Client: The target is a family 9 glycosyl transferase, with this sequence: MLLIAPWCKKLINGKENPKNYPWWPELISLIDEPIIQVGVAGELQLVPDFRQNLSIAELTKLLSISRTWISCDSFFQHLAWDVGKPGIVLWSVSDPKIFGHPENTNLLKDRSCLAPNQFLWWEQTEHDKEKFVRPEQVIPHLR

My starting antibody Fv is: VH: EVQLVESGGGLVQPGGSLRLSCAASGYDSSQRNFHWVRQAPGKGLEWVARVNDEYGKTSYNQKFKGRFTLSVDNSKNTAYLQMNSLRAEDTAVYYCARTMLLWWGQGTLVTVSS VL: DIQMTQSPSSLSASVGDRVTITCRSSQSISDGDFYILFHWYQQKPGKAPKLLIYTAADLESGVPSRFSGSGSGTDFTLTISSLQPEDFATYFCSQSTKSGRTFGQGTKVEIK

In silico complex, binder last:
């Protein structure tokens, strides 16, 4: 089975987190295996099996039994790295050379998409769906 | 449910070597990274190194790079910390840990003294 | 290397007191989600440390609700709203980035 952690933390100002991947429905439609979504209560549900507010121990167990995972640049990809389970990270404005782990498949559309200051608050950066790889570019890495 | 047991601590002279072991149990088979953290008597915590045995990747606190070597024996679910060229300031309790330092062993004492 | 500086190094307090411990990192440990790489640990004498709070504000399973964490940028706070006898311990802040983990020097909380 495949895990997805599709959403980054909600921004304080209520704006869309610029790291949130915008084509989850299209990507999910191309996946032929069972998917479990993990996240917190109140996040948009994308698949029937949504596990909310799991503890670190529960997330670790799910990671351990999963085939692989897909996430945005969030807490989840750092937990997975610490557990030793590689997966796919969908990057946009944050720099995988700074925040990513080389064990993962780090999919960044282009380095020109990166925010000019990587240590400022994301509330200042607008969401732009054109800064993400398309689902067709993700699928070859799931095989 | 994860249990970590350190061993191999003891008294060693300056310039000597020692190998510490951390045996893990209650672990599911896909979680294979280990951390070593040390604490000198009456002092704070100091991270030493991490290994992910599935990918052979190690990360060391730069302070110890070149003197300490972390390795894993997958068949025994056991990590090793090889410590060389030991100094008095390496005297500490050495802890093994996993998963964001959620699970810790009991620690093993290393004393470096003439 | 990211250095973590705790304040105070020790304090004395009575049961029922509100206790506040601060930790400052030498550089931002955020990737826009401020708290993702910052943690608090409790250590009692003769025992291994125990994770209390991860990602700056999230309580680990089984940790009493009198513990809370907050922070932004480089400044982080651990609060015990009503100190209990079992809370006498040393508390450590920690960061974890791809360059490694560092801990604060610790804050010892003692009974008055």
């Amino acid at each position: 089975m495949l895990l997805i952690a599709p959403w980054c933390k909600k921004l304080i100002n209520g704006k869309e987190n610029p790291k949130n991947y915008p084509w989850w429905p299209e990507l999910i439609s191309l996946i032929d295996e069972p998917i479990i979504q993990v996240g917190v209560a109140g996040e948009l549900q994308l698949v029937p099996d949504f596990r909310q507010n799991l503890s670190i121990a529960e997330l670790t167990k799910l990671l351990s039994i999963s085939r692989t995972w897909i996430s945005c640049d969030s807490f989840f990809q750092h937990l997975a790295w610490d557990v030793g389970k590689p997966g796919i990270v969908l990057w946009s404005v944050s720099d995988p050379k700074i925040f990513g782990h080389p064990e993962n498949t780090n999919l960044l559309k282009d380095r020109s998409c990166l925010a000019p200051n990587q240590f400022l608050w994301w509330e200042q950066t607008e969401h732009d769906k054109e800064k993400f790889v398309r689902p067709e570019q993700v699928i070859p890495h799931l095989r | 449910e994860v249990q970590l047991v350190e061993s191999g601590g003891g008294l060693v002279q300056p310039g000597g070597s020692l190998r510490l072991s951390c045996a893990a149990s209650g672990y599911d088979s896909s979680q294979r990274n280990f951390h070593w953290v040390r604490q000198a008597p009456g002092k704070g915590l100091e991270w030493v190194a991490r290994v992910n045995d599935e990918y052979g990747k190690t990360s060391y606190n730069q302070k110890f790079k070149g003197r300490f070597t972390l390795s894993v024996d997958n068949s025994k679910n056991t990590a090793y910390l090889q410590m060389n060229s030991l100094r008095a300031e390496d005297t500490a309790v050495y802890y093994c840990a996993r998963t964001m330092l959620l699970w810790w062993g009991q620690g093993t004492l290393v004393t470096v003294s003439s | 290397d990211i250095q973590m500086t705790q304040s105070p190094s020790s304090l004395s307090a009575s049961v029922g007191d509100r206790v506040t411990i601060t930790c400052r990192s030498s550089q931002s440990i955020s990737d826009g989600d401020f708290y993702i790489l910052f943690h608090w640990y409790q250590q009692k004498p003769g025992k291994a440390p125990k994770l209390l709070i991860y990602t700056a504000a999230d309580l680990e399973s089984g940790v009493p609700s009198r513990f809370s964490g907050s922070g932004s940028g480089t400044d982080f706070t651990l609060t015990i709203s009503s100190l209990q006898p079992e809370d006498f311990a040393t508390y450590f802040c920690s960061q974890s980035t791809k360059s490694g983990r560092t801990f604060g020097q610790g804050t010892k909380v003692e009974i008055k």

Where does it sit?

Consultant: On a largely helical surface. I mark heavy and light chain residues H: and L:, numbered sequentially along each chain, and leave target residues unprefixed. CDR-H3 covers I56, A57, F75 and L79, while H:H35 and L:R101 engage D82. CDR-L1 reaches K19, F99 and W121, and CDR-H2 lies by P86 and E103. All structures and binding outcomes here are computed, and none has been measured.

Client: What does H:Y55T + H:K57R + H:T99R + L:D31F do to this starting template?

Consultant: The calculation disfavors it. No reliable pose emerges, so the new contacts are unknown. L:D31F gives up a salt bridge to K19, and H:T99R puts a long cation where threonine meets T60. Either could hurt, but neither is isolated.

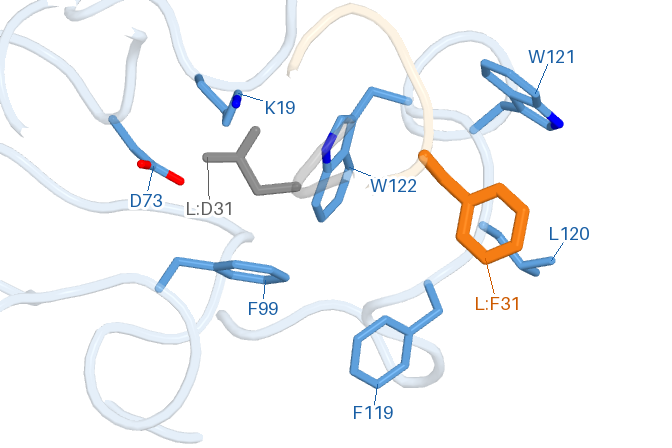
L:D31F laid onto the earlier pose near K19, D73, F99 and W122, with the old side chain gray, the new one orange and target residues blue. Dashes in these pictures mark polar contacts in a single prediction; some don't hold up in repeat predictions, and the text doesn't count them.

Client: And H:S30D + H:M100F?

Consultant: Predicted binding is about unchanged, so the template stays. H:F100 keeps methionine's contacts with F75, L79 and D82 and adds I56, suggesting this mostly greasy patch accepts a ring. H:D30 loses serine's hydrogen bond to the S64 backbone, so a gain and a loss may cancel.

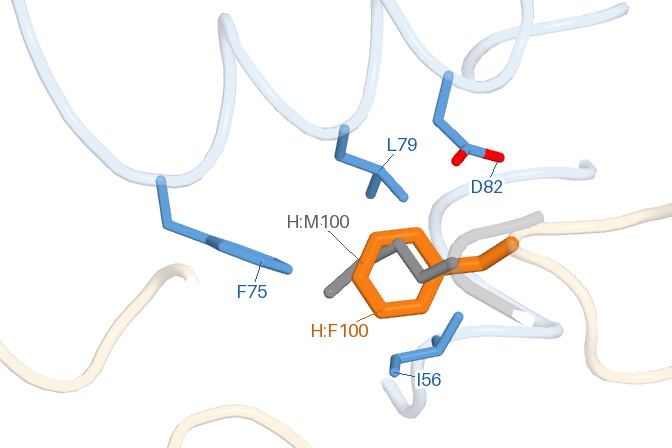
H:M100F among I56, F75, L79 and D82.

Client: What about H:E54D + L:G32D + L:Y35R + L:Y54W?

Consultant: This variant is predicted to diminish binding, and its placement is uncertain. The first three positions have little target contact in the template. L:Y54 rests against I56 and F75, where tryptophan might be too bulky, though the contacts cannot settle that.

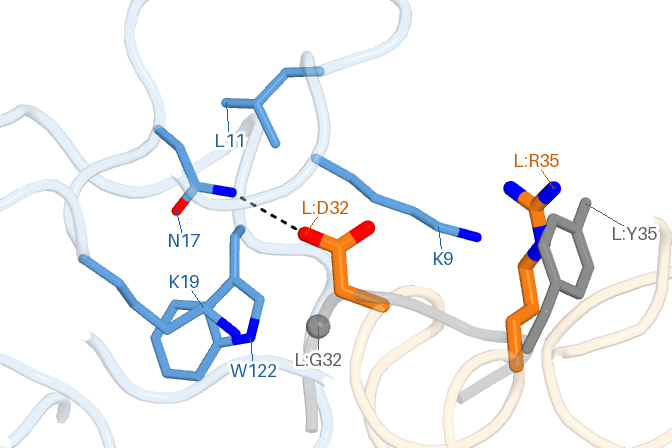
L:G32D and L:Y35R with K9, N17, K19 and W122.

Client: How does H:D28Y + H:N52E + H:L102D + L:F34P fare?

Consultant: It is disfavored by the calculation, with no trustworthy pose. H:L102D puts a charge where leucine covers nonpolar I56 and A57, plausibly a costly place to shed water. L:F34P removes a ring from W121 and may also constrain the loop.

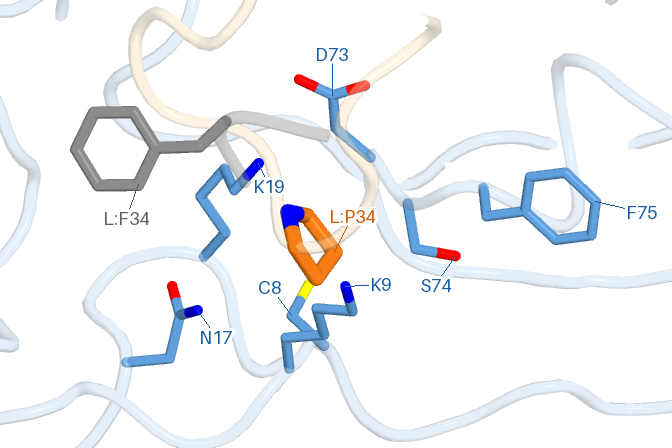
L:F34P laid onto the earlier pose near K9, K19, D73 and F75.

Client: Take H:S30R + H:N52I + L:S30M + L:F34S.

Consultant: The calculation sees little difference, and the template stands. H:R30 loses the S64 hydrogen bond, and L:S34 only grazes W121. H:I52 reaches E103, while H:R50 switches its salt bridge from E103 to D82. Neither the S64 bond nor the L:F34 ring appears indispensable.

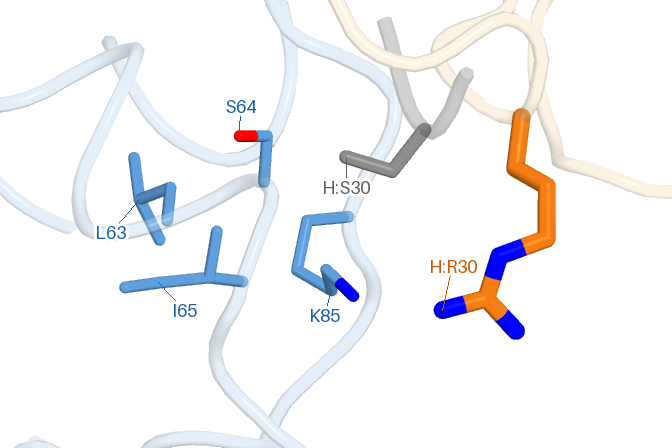
H:S30R near L63, S64, I65 and K85.

Client: Then L:D31W + L:Y54K?

Consultant: Binding is predicted to diminish, and the model cannot place the antibody with confidence. Tryptophan cannot reproduce the L:D31 salt bridge to K19, and lysine brings a charge to I56 and F75 in place of a ring. Both are plausible costs.

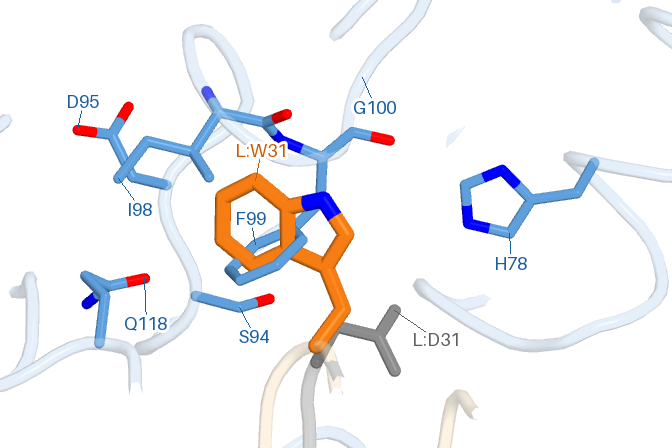
L:D31W laid onto the earlier pose near H78, I98, F99 and Q118.

Client: What happens with H:Q31V + L:T97F?

Consultant: The pair is favored by the calculation and becomes the template. L:T97 has no stable contact, whereas phenylalanine lies against I98 and F99, probably burying nonpolar surface. H:V31 meets T60 instead of glutamine's partner, V83. Elsewhere, H:D28 gains a salt bridge to K61 and H:N33 loses its bond to the D82 backbone. The two swaps share the credit.

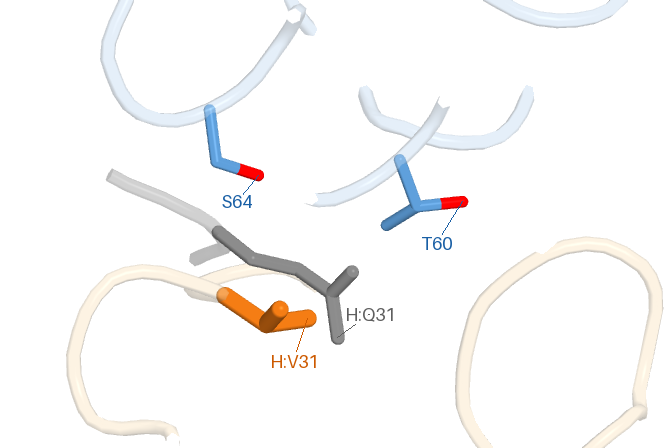
H:Q31V near T60 and S64, with the old binder laid onto the new pose.

Client: And H:N33Q + L:D31N + L:D33H + L:I36M?

Consultant: This set is predicted to boost binding and is carried forward. The pose shifts, and the longer H:Q33 hydrogen bonds to D82. L:N31 bonds to the Q118 backbone, ending aspartate's close approach to like-charged D73. L:H33 bonds to D73 and touches F99, while L:M36 reaches S74 and F75, which isoleucine misses in the preceding template. Both K19 salt bridges go, as does the K61 one, so relieved repulsion and new contacts may outweigh them.

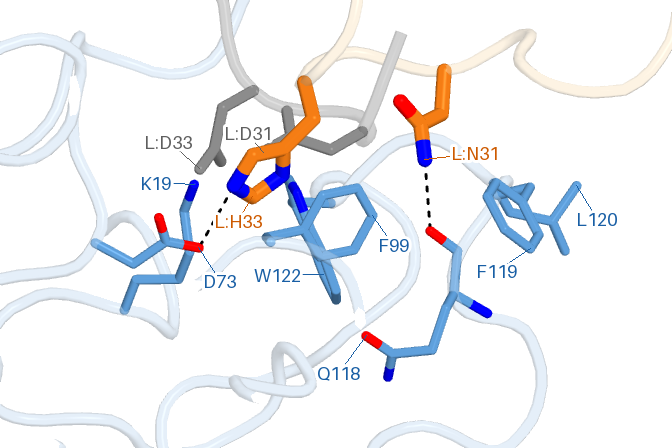
L:D31N and L:D33H near K19, D73, F99 and Q118, with the old binder laid onto the new pose.

Client: What of H:Y55L + L:G32D + L:R101M?

Consultant: The calculation strongly favors it, making it the template. Where glycine only brushes W121, L:D32 restores a salt bridge to K19, nestles against W121 and W122, and hydrogen bonds to W122. L:H33 gains a bond to H78. Yet H:L55 keeps only the E103 contact, losing G84 and P86, and L:M101 gives up the D82 salt bridge. L:D32 is the easiest explanation, but it also appears in an earlier disfavored variant, so context probably matters.

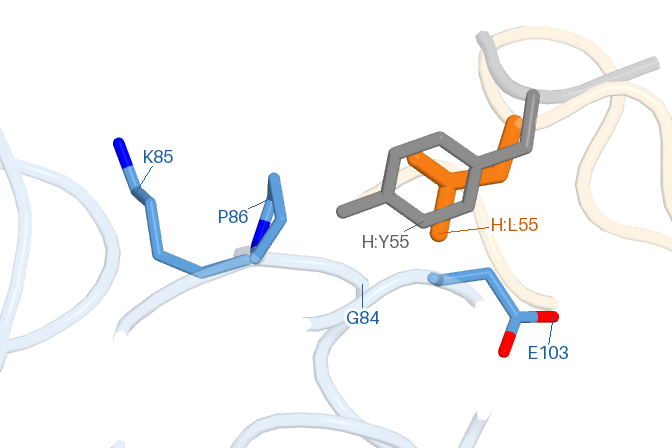
H:Y55L beside G84, P86 and E103.

Client: How about H:K57R + H:M100K + L:M36F + L:E60W?

Consultant: Predicted binding diminishes sharply, and no dependable pose remains. H:M100K introduces a charge among I56, F75 and L79. D82 is nearby but may not compensate, which would fit the earlier tolerance of phenylalanine. A rigid ring at L:36 might also fit S74, F75 and H78 less well than flexible methionine.

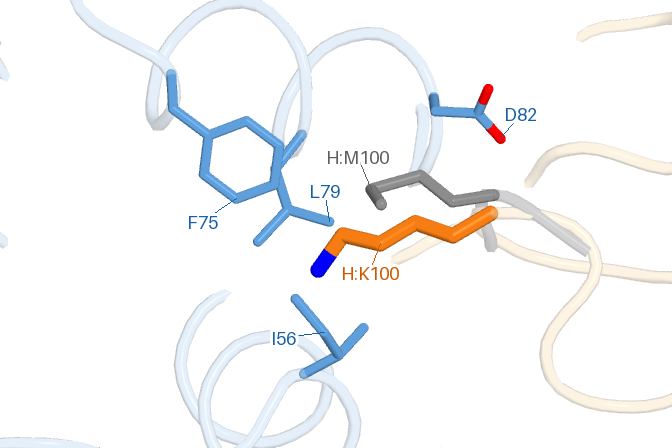
H:M100K laid onto the earlier pose among I56, F75, L79 and D82.

Client: And L:Y35L + L:M36E?

Consultant: It is strongly disfavored by the calculation. L:L35 loses tyrosine's contact with W121. L:E36 still meets S74 and F75, even bonding to the F75 backbone, but loses H78 and brings negative charge close to D73. I infer that repulsion and lost aromatic contact outweigh the new bond.

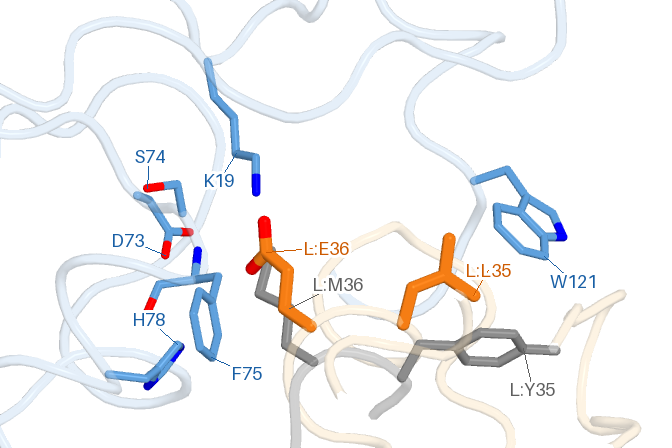
L:M36E and L:Y35L near D73, S74, F75, H78 and W121.

Client: What does H:Y27F + L:N31M + L:Y54F do?

Consultant: It is predicted to diminish binding. Without its hydroxyl, H:F27 loses the bond to the A57 backbone and its contacts with A57 and K61. L:M31 abandons Q118, F99 and F119 for I12 and W121. L:F54 keeps I56 and F75, so the two lost backbone bonds look the likelier cause.

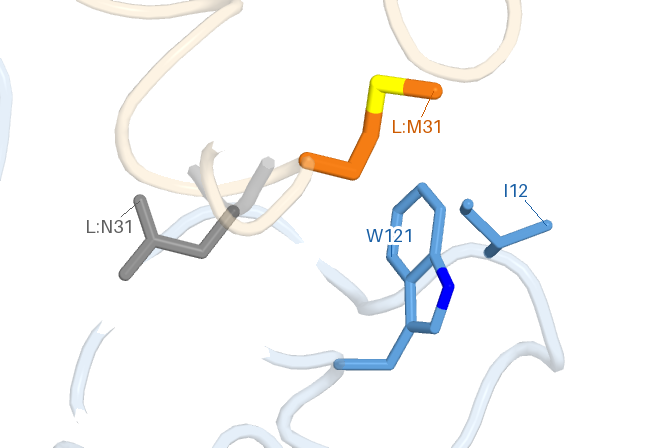
L:N31M near I12 and W121, with the old binder laid onto the new pose.

Client: Consider H:L55Y + L:L37E.

Consultant: The calculation disfavors this pair. The restored H:Y55 regains P86 and keeps E103, and L:E37 touches H78 just as leucine does. The contacts do not explain the decline, though partly burying glutamate without a salt bridge could be costly.

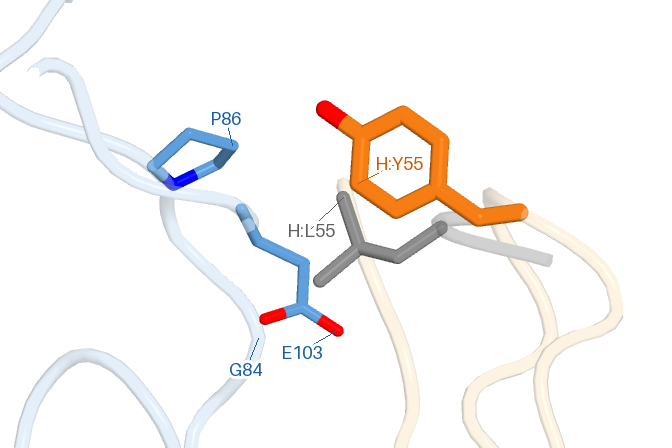
H:L55Y beside G84, P86 and E103.

Client: What about H:L55S + H:L102F + L:Y35G + L:F97I?

Consultant: Binding is predicted to diminish greatly. H:S55 loses E103 and L:G35 loses W121. L:I97 keeps F99 but exchanges F119 for I98, while H:F102 retains I56 and A57. The pose shifts, separating H:M100 from L79 and breaking the bond between L:N31 and Q118. Smaller side chains may be removing support at several points.

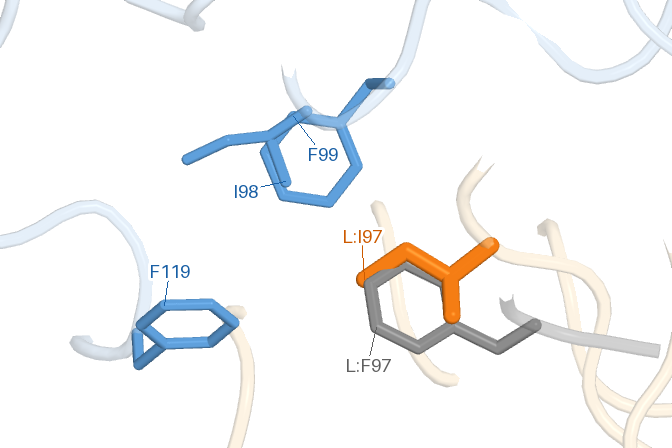
L:F97I with I98, F99 and F119.

Client: And H:D28Y + H:L102A + L:S61R?

Consultant: The calculation heavily disfavors it. H:Y28 gains contact with S64, and L:R61 forms a salt bridge to E58 and a bond to the N53 backbone. However, H:A102 loses A57 and scarcely reaches I56, and L:H33 loses its H78 bond. Additions at the rim apparently cannot replace that leucine's nonpolar cover, though its swap is not isolated.

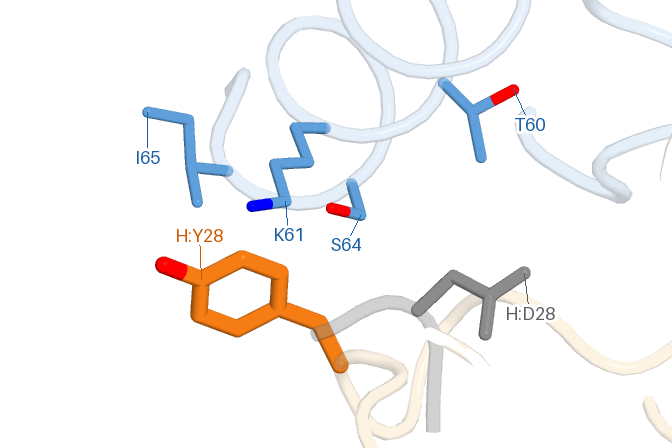
H:D28Y near T60, K61, S64 and I65.

Client: Which design comes out best overall?

Consultant: The template carrying H:Q31V + H:N33Q + H:Y55L + L:D31N + L:G32D + L:D33H + L:I36M + L:T97F + L:R101M. It is predicted to bind far better than the start, with a confidently modelled interface.

Its sequence is: VH: EVQLVESGGGLVQPGGSLRLSCAASGYDSSVRQFHWVRQAPGKGLEWVARVNDELGKTSYNQKFKGRFTLSVDNSKNTAYLQMNSLRAEDTAVYYCARTMLLWWGQGTLVTVSS VL: DIQMTQSPSSLSASVGDRVTITCRSSQSISNDHFYMLFHWYQQKPGKAPKLLIYTAADLESGVPSRFSGSGSGTDFTLTISSLQPEDFATYFCSQSFKSGMTFGQGTKVEIK

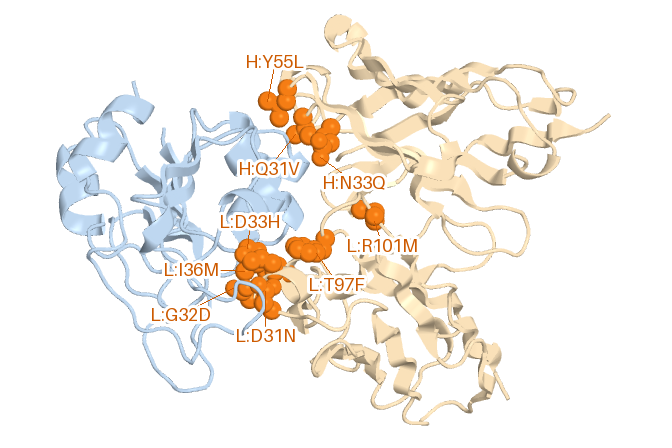
The whole final complex, with the target pale blue, the binder pale orange and side chains that differ from the start as orange spheres.

Client: So what does this target want from a binder?

Consultant: The predictions favor nonpolar cover over I56, A57, F75 and L79, from H:M100, H:L102 and the ring of L:Y54, with methionine at L:36 alongside. They also favor aromatics at L:97, against F99 and F119, and at L:35, against W121.

Around these, they favor well-placed polar groups: the H:Y27 hydroxyl for the A57 backbone, H:H35 for D82, asparagine at L:31 for the Q118 backbone, aspartate at L:32 for K19 and W122, and histidine at L:33 for D73 and H78.

They argue against charges at H:100, H:102 or L:54, acids at L:36 or L:37, large nonpolar residues at L:31, and shrinking H:102 or L:35. Every swap comes in a group, so these preferences for individual positions remain inferences.